Shaping a small helical binder for a UPF0213 protein

A phenylalanine sits at the end of a short helix in UPF0213 protein SAMN05421784_10485, from Enterobacterales. It is the most distinctive residue of the site targeted here, where two helical stretches meet through a loop. A script made replacements in a 66-residue minibinder, and each mutant was compared with the parent sequence, meaning the best design up to that point. All structures were modelled, and every statement about binding is a prediction drawn from those models, not a measurement.

Target: MNIKESNWYIYLIRTQSGSLYTGITTDISRRLMQHASGKGAKALRGKGPLILVYQSLVKDRETALKVEYRIKKLSKRQKERLIMLQPLCITTYLVTFGLSEKFLTQSVNP

Starting binder: ESLVESIRRVLRRVLDEATSPESYIYPRMLWRILERAMRVEDPEERRRLQREFERVLREYERAQQQ

Modelled complex:
Amino acid sequence: MNIKESNWYIYLIRTQSGSLYTGITTDISRRLMQHASGKGAKALRGKGPLILVYQSLVKDRETALKVEYRIKKLSKRQKERLIMLQPLCITTYLVTFGLSEKFLTQSVNP
Amino acid sequence: ESLVESIRRVLRRVLDEATSPESYIYPRMLWRILERAMRVEDPEERRRLQREFERVLREYERAQQQ
Repeated sequence: MNIKESNWYIYLIRTQSGSLYTGITTDISRRLMQHASGKGAKALRGKGPLILVYQSLVKDRETALKVEYRIKKLSKRQKERLIMLQPLCITTYLVTFGLSEKFLTQSVNP
Repeated sequence: ESLVESIRRVLRRVLDEATSPESYIYPRMLWRILERAMRVEDPEERRRLQREFERVLREYERAQQQ
């Protein structure tokens, strides 16, 4: 119920086969437990063990949705580079490597 | 060329040379310097970041040669 928990997270999960799943949530731990118990994303059922390999705080829900959309379009190699680099801020990473385009330009702070 | 562009170019090279999980320490250090360099407007702080960048790069190159 804390105000600072109204923030959104982007995250990536690696499955047993090595594939990557991209999602957003307000509570990483709760969402991971849902996935592990089969109550989360249908695509992750039976794919365990599931390993959280990346997470980043994002400004709000609209930003989270846009980031999720853009990350899902990245190639496997691009996602692996992202994971290995572990950027603190995903939107800065996407802008830096020319991966954000106009979808993320609305994250200005007047 | 700007400090940000210099770090970006070096970071891309170091990432391409990374072959193991242990070799990602330097890309991560360079990325953190880059994040700060993108925000800095004070010339004195920019010069400190440039010195930090150069120090990390020298350590990386030394580690590559043994």

On the target, R81, M84 and L85 lay in the first helical stretch, Q86 through C89 in the loop, and T92, Y93, V95, T96 and F97 in the second stretch. Any residue numbered 81 or above is the target's, and all lower numbers belong to the binder. The starting design met this site with its first two helices, with W31 reaching across from P87 to F97.

1. R8Y+L15P+W31A weakened predicted binding. In the first helix, R8 had hydrogen-bonded to the backbone of target T96 and L15 had packed against L85, while W31 in the second had covered P87, T92, Y93, T96 and F97. The mutant could not be placed reliably on the target. Proline disrupts helices and alanine cannot fill a tryptophan's space, but the effects could not be separated.

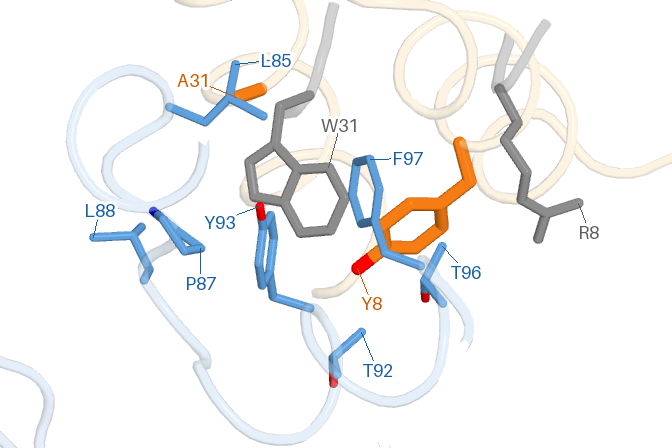
W31A and R8Y with target L85, P87, T92, Y93, T96 and F97, showing old side chains in gray, new ones in orange and target residues in blue. Each close-up shows one of several predicted models, with close polar atoms joined by dashes; only those that persist from model to model count as bonds in the text.

2. Y24I+W31H+D42S also gave weaker predicted binding. Y24, in the second helix, had rested on target M84, whereas the loop residue D42 had no lasting contact. Again the model settled on no dependable arrangement. A polar histidine might suit the largely nonpolar surface under position 31 poorly, though it was not tested alone.

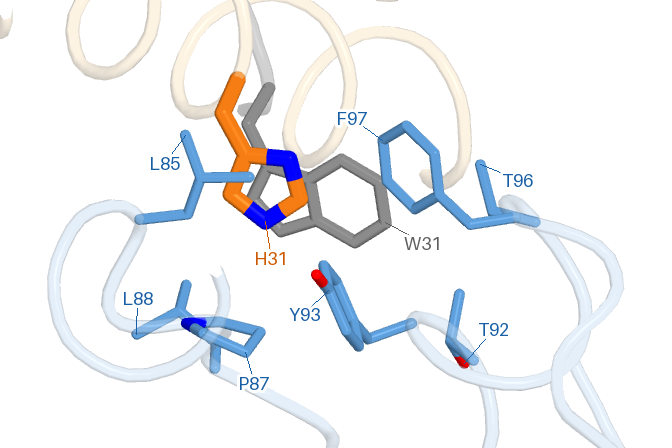
W31H with target L85, P87, T92, Y93, T96 and F97.

3. With M38G, predicted binding was about the same. M38, late in the second helix, had leaned on target T92, and glycine gave up that contact. The methionine apparently contributed little on balance, and the parent sequence was kept.

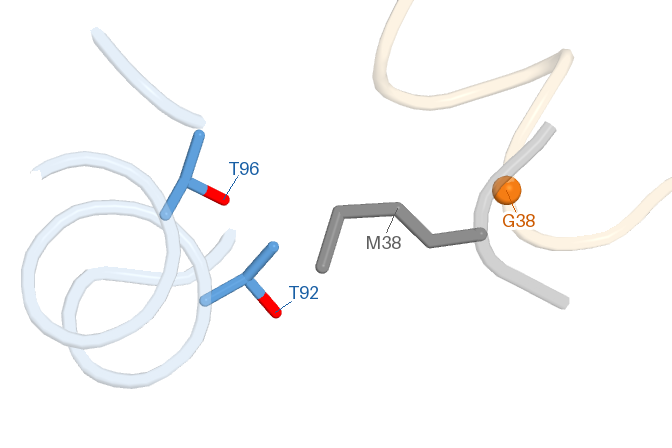
M38G beside target T92 and T96.

4. R28F left predicted binding essentially unchanged. In the second helix, R28 had hydrogen-bonded to the backbone of target M84 and packed against L85. Phenylalanine kept only the packing, while binder R12 picked up a contact with F97. Nonpolar contact may have offset the missing hydrogen bond. The replacement was not adopted.

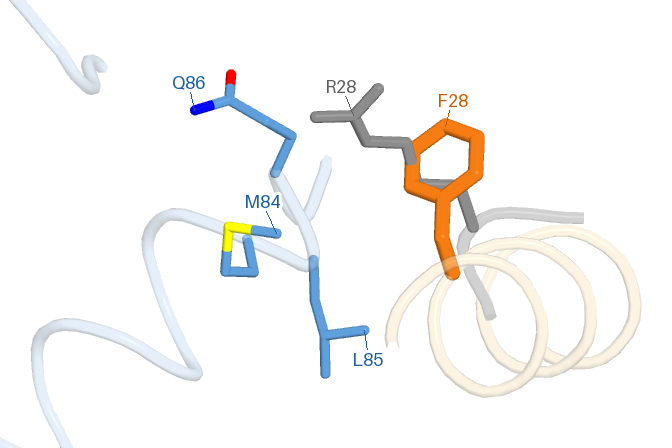
R28F beside target M84, L85 and Q86.

5. For M38V, predicted binding was stronger. Valine only grazed target T92, where methionine had packed against it, so the contacts did not explain the gain. Since glycine had been neutral, simply removing bulk was unlikely to be the whole reason. This mutant became the parent sequence.

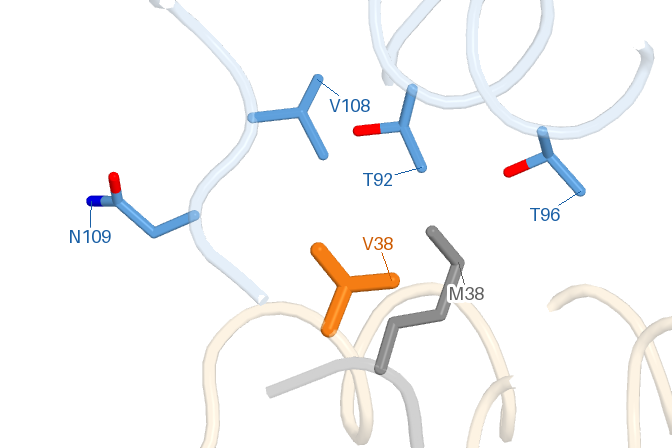
M38V with target T92, T96, V108 and N109.

6. P21L made predicted binding much weaker. P21, at the start of the second helix, had sat against target M84, and with leucine there the complex had no trustworthy geometry. Proline is compact and rigid and often begins a helix, so it may have set the local shape in a way leucine could not.

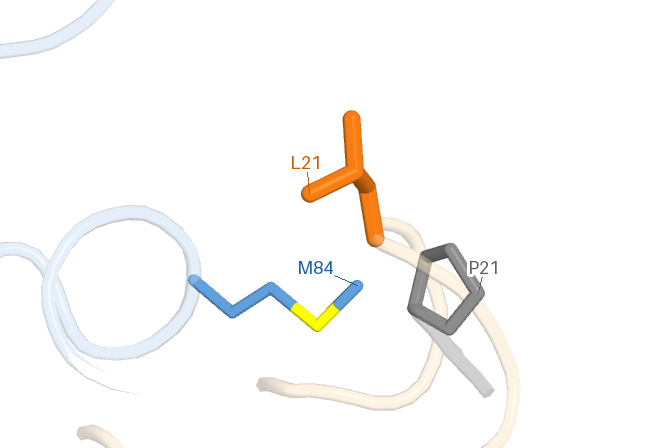
P21L next to target M84.

7. W31F strengthened predicted binding. The smaller ring touched the same target residues as tryptophan had in the parent sequence: L85, P87, T92, Y93, T96 and F97. Binder R12 also gained a hydrogen bond to the T96 backbone. Phenylalanine may have covered this patch while letting the first helix settle more favorably. W31F was carried forward.

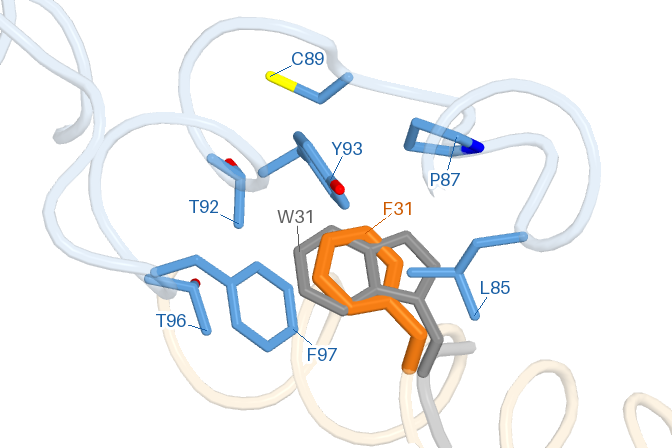
W31F among target L85, P87, T92, Y93, T96 and F97.

8. Predicted binding was weaker with R8M. Both arginine and methionine packed against target T96 from the first helix, so the contacts offered no clear cause. Arginine's charged, hydrogen-bonding tip may suit the end of the target helix, where backbone carbonyls tend to be exposed.

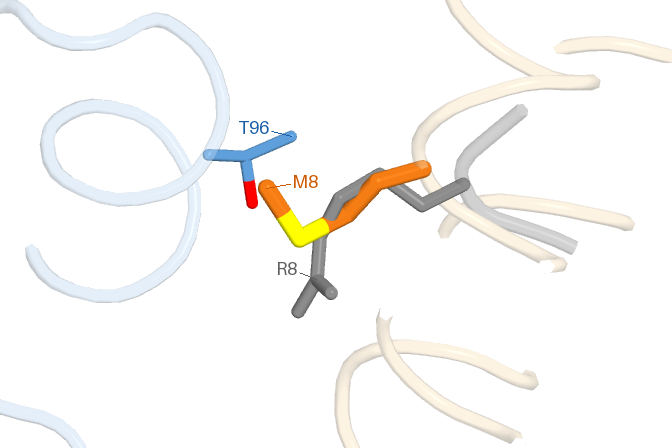
R8M beside target T96.

9. P27A led to weaker predicted binding. Either residue only brushed target L85 from the second helix, but contacts changed elsewhere. R28 gained packing with Q86, while R8 lost its contact with T96, and R12 lost both its hydrogen bond to the T96 backbone and its packing against F97. The proline probably shaped the second helix in a way that helped position the first.

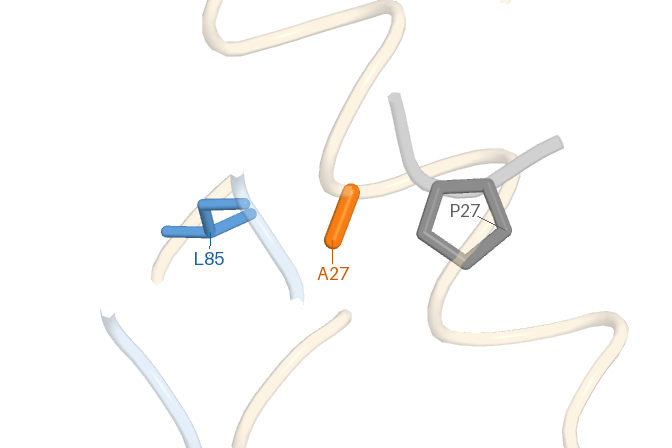
P27A near target L85.

10. After E35D, predicted binding was far weaker. From the second helix, E35 had hydrogen-bonded to the backbone of target L88 and C89 and packed against L88. Aspartate, one carbon shorter, bonded to T92 instead. Binder R32 also lost its contacts with Q86 and L88, and L34 came away from T96. The charge was unchanged, which suggested that reaching the loop backbone was what mattered.

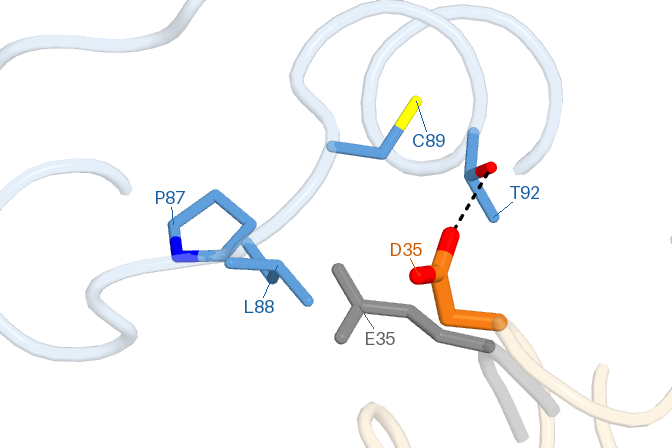
E35D with target P87, L88, C89 and T92.

11. D16L produced stronger predicted binding. D16, in the first helix, had formed a salt bridge with target R81, which leucine only skimmed. Elsewhere, R8 gained a hydrogen bond to T96 and E35 began packing against C89. Exposed salt bridges often contribute little because water competes for both charges, and leucine favors a helix more than aspartate does. Either could have helped, and D16L joined the parent sequence.

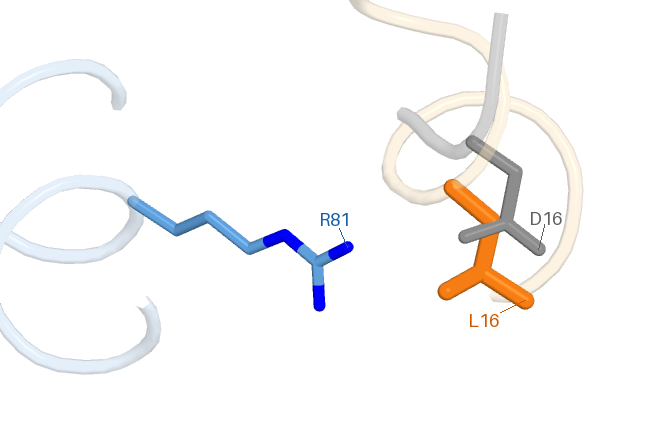
D16L facing target R81.

12. The combination R8M+Y24I+R46K weakened predicted binding. M8 packed against target V95 and T96 but lacked arginine's hydrogen bond to T96. I24 kept tyrosine's contacts with M84 and L85, while P21 lost touch with M84. Position 46, in the third helix, stayed clear of the target. R8M was a plausible cause, having been unfavorable alone in an earlier parent sequence.

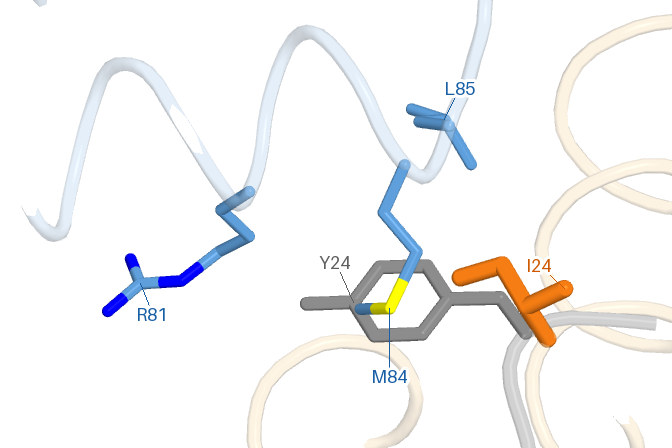
Y24I with target R81, M84 and L85.

13. With R8H+L15M+F31W, predicted binding became much weaker. H8 still packed against target T96 and hydrogen-bonded to its backbone. M15 added L85 to its F97 contact, and W31 reached T96 and F97, which F31 no longer did in this parent sequence. However, R12 lost its bond to the T96 backbone, L34 its packing with T92, and E35 its packing with C89. Larger side chains may have displaced their neighbors, consistent with the earlier preference for phenylalanine at 31.

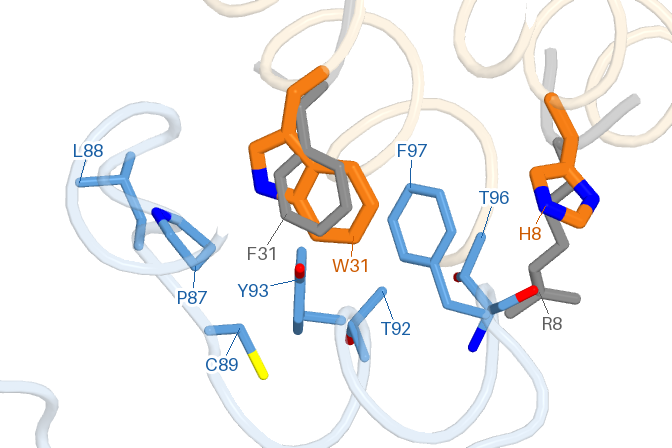
F31W and R8H with target P87, C89, T92, Y93, T96 and F97.

14. L11M+R28Q+R32V gave far weaker predicted binding. In the first helix, M11 met target F97 more fully than leucine had. Q28 kept the bond to the M84 backbone and packed against L85. V32, in the second helix, lost arginine's hydrogen bond to the Q86 backbone and its packing with L88. E35 gained contact with T92, and R8 lost its bond to T96. Valine's inability to reach the loop was a likely contributor, but it was not isolated.

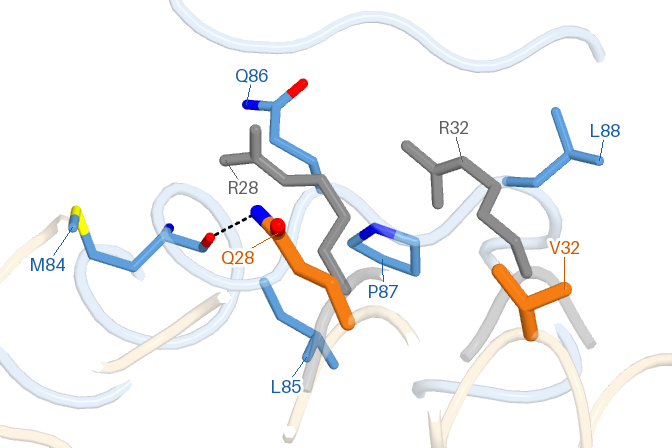
R28Q and R32V along target M84, L85, Q86, P87 and L88.

15. Predicted binding grew stronger with L15V+T19E+Y24I. L15 had packed only against target F97, whereas V15 also met R81 and L85. I24 stayed on M84 and L85, P21 lost its M84 contact, and loop position 19 made no persistent contact before or after. Compact, branched side chains may have fitted more closely around L85, though no single replacement could be credited. All three entered the parent sequence.

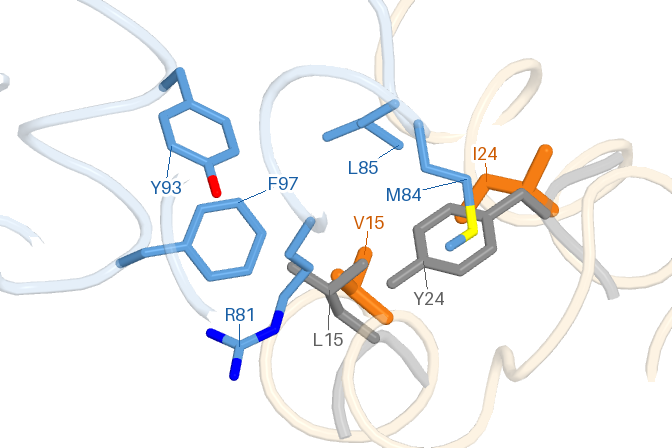
L15V and Y24I with target R81, M84, L85, Y93 and F97.

16. L34A resulted in weaker predicted binding. From the second helix, leucine had covered target T92 and T96, and alanine reached neither. Binder L11, R12 and F31 all gained packing with T96, while R8 lost its hydrogen bond there. The neighbors seemed to shift toward the gap without making up for the leucine.

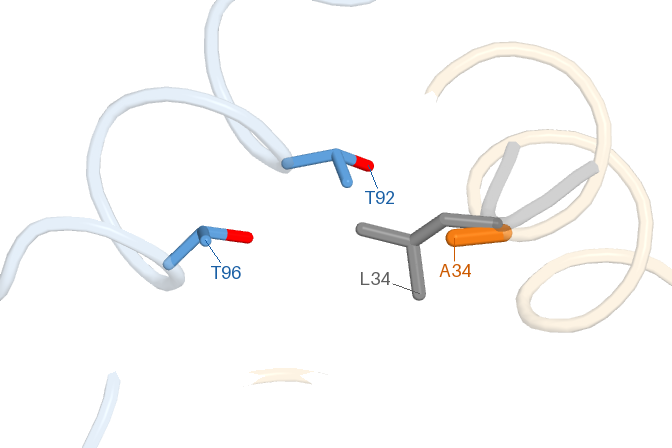
L34A opposite target T92 and T96.

17. For R28I+R32S+L34Y, predicted binding was much weaker. R28 had hydrogen-bonded to the backbone of target M84 and L85, R32 had engaged Q86 and L88, and L34 had packed against T92 and T96. The mutant yielded no convincing complex. Losing both arginines while enlarging position 34 may have disturbed too much of the second helix's face at once.

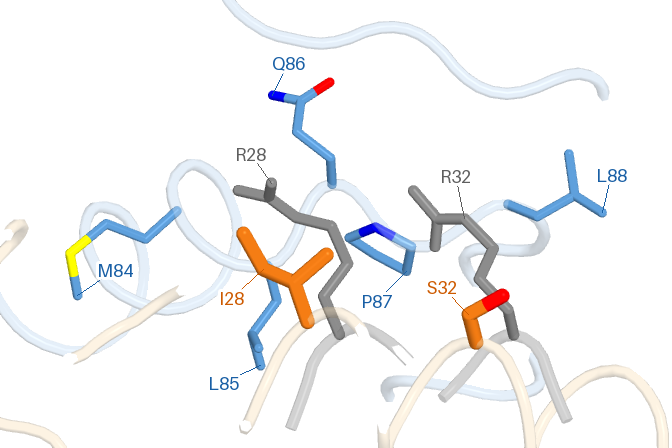
R28I and R32S beside target M84, L85, Q86, P87 and L88.

The best design was mutant 15, carrying L15V+D16L+T19E+Y24I+W31F+M38V. Its modelled interface was confident, and its predicted binding was far stronger than that of the starting binder.

Final binder: ESLVESIRRVLRRVVLEAESPESIIYPRMLFRILERAVRVEDPEERRRLQREFERVLREYERAQQQ

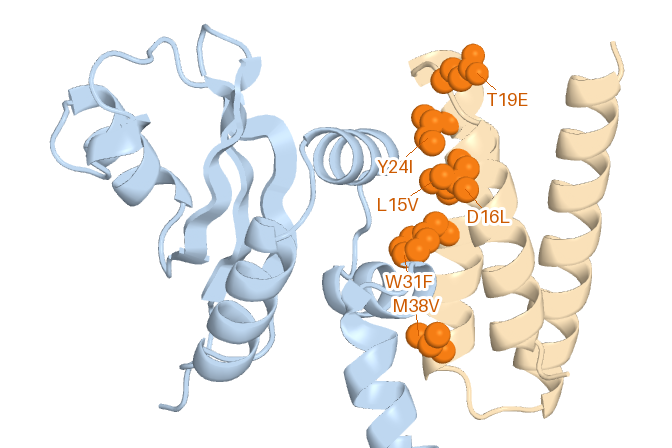
The final complex, with the target in pale blue, the binder in pale orange and side chains that differ from the start as orange spheres.

Against this target, the predictions favored a nonpolar center surrounded by long polar side chains that reached the target's backbone. At the center, phenylalanine was preferred to tryptophan at binder position 31, over L85, P87, T92 and Y93, with leucine at 34 covering T92 and T96. V15 and I24 fitted around L85, although they succeeded only as part of a group. Leucine at 16 did better than a salt bridge to R81, and valine was favored at 38 for reasons the contacts left open.

Around that center, the models favored glutamate at 35, long enough to bond to the backbone of L88 and C89, and arginine at 8 beside T96. R12 and R32 added backbone hydrogen bonds to T96 and Q86, though neither was replaced alone. R28 bonded to M84 and L85, but phenylalanine had been tolerated there in the starting design. The predictions argued against shortening E35 or L34, putting methionine at 8, or giving up the prolines at 21 and 27, which probably mattered more for the binder's shape than for their own contacts.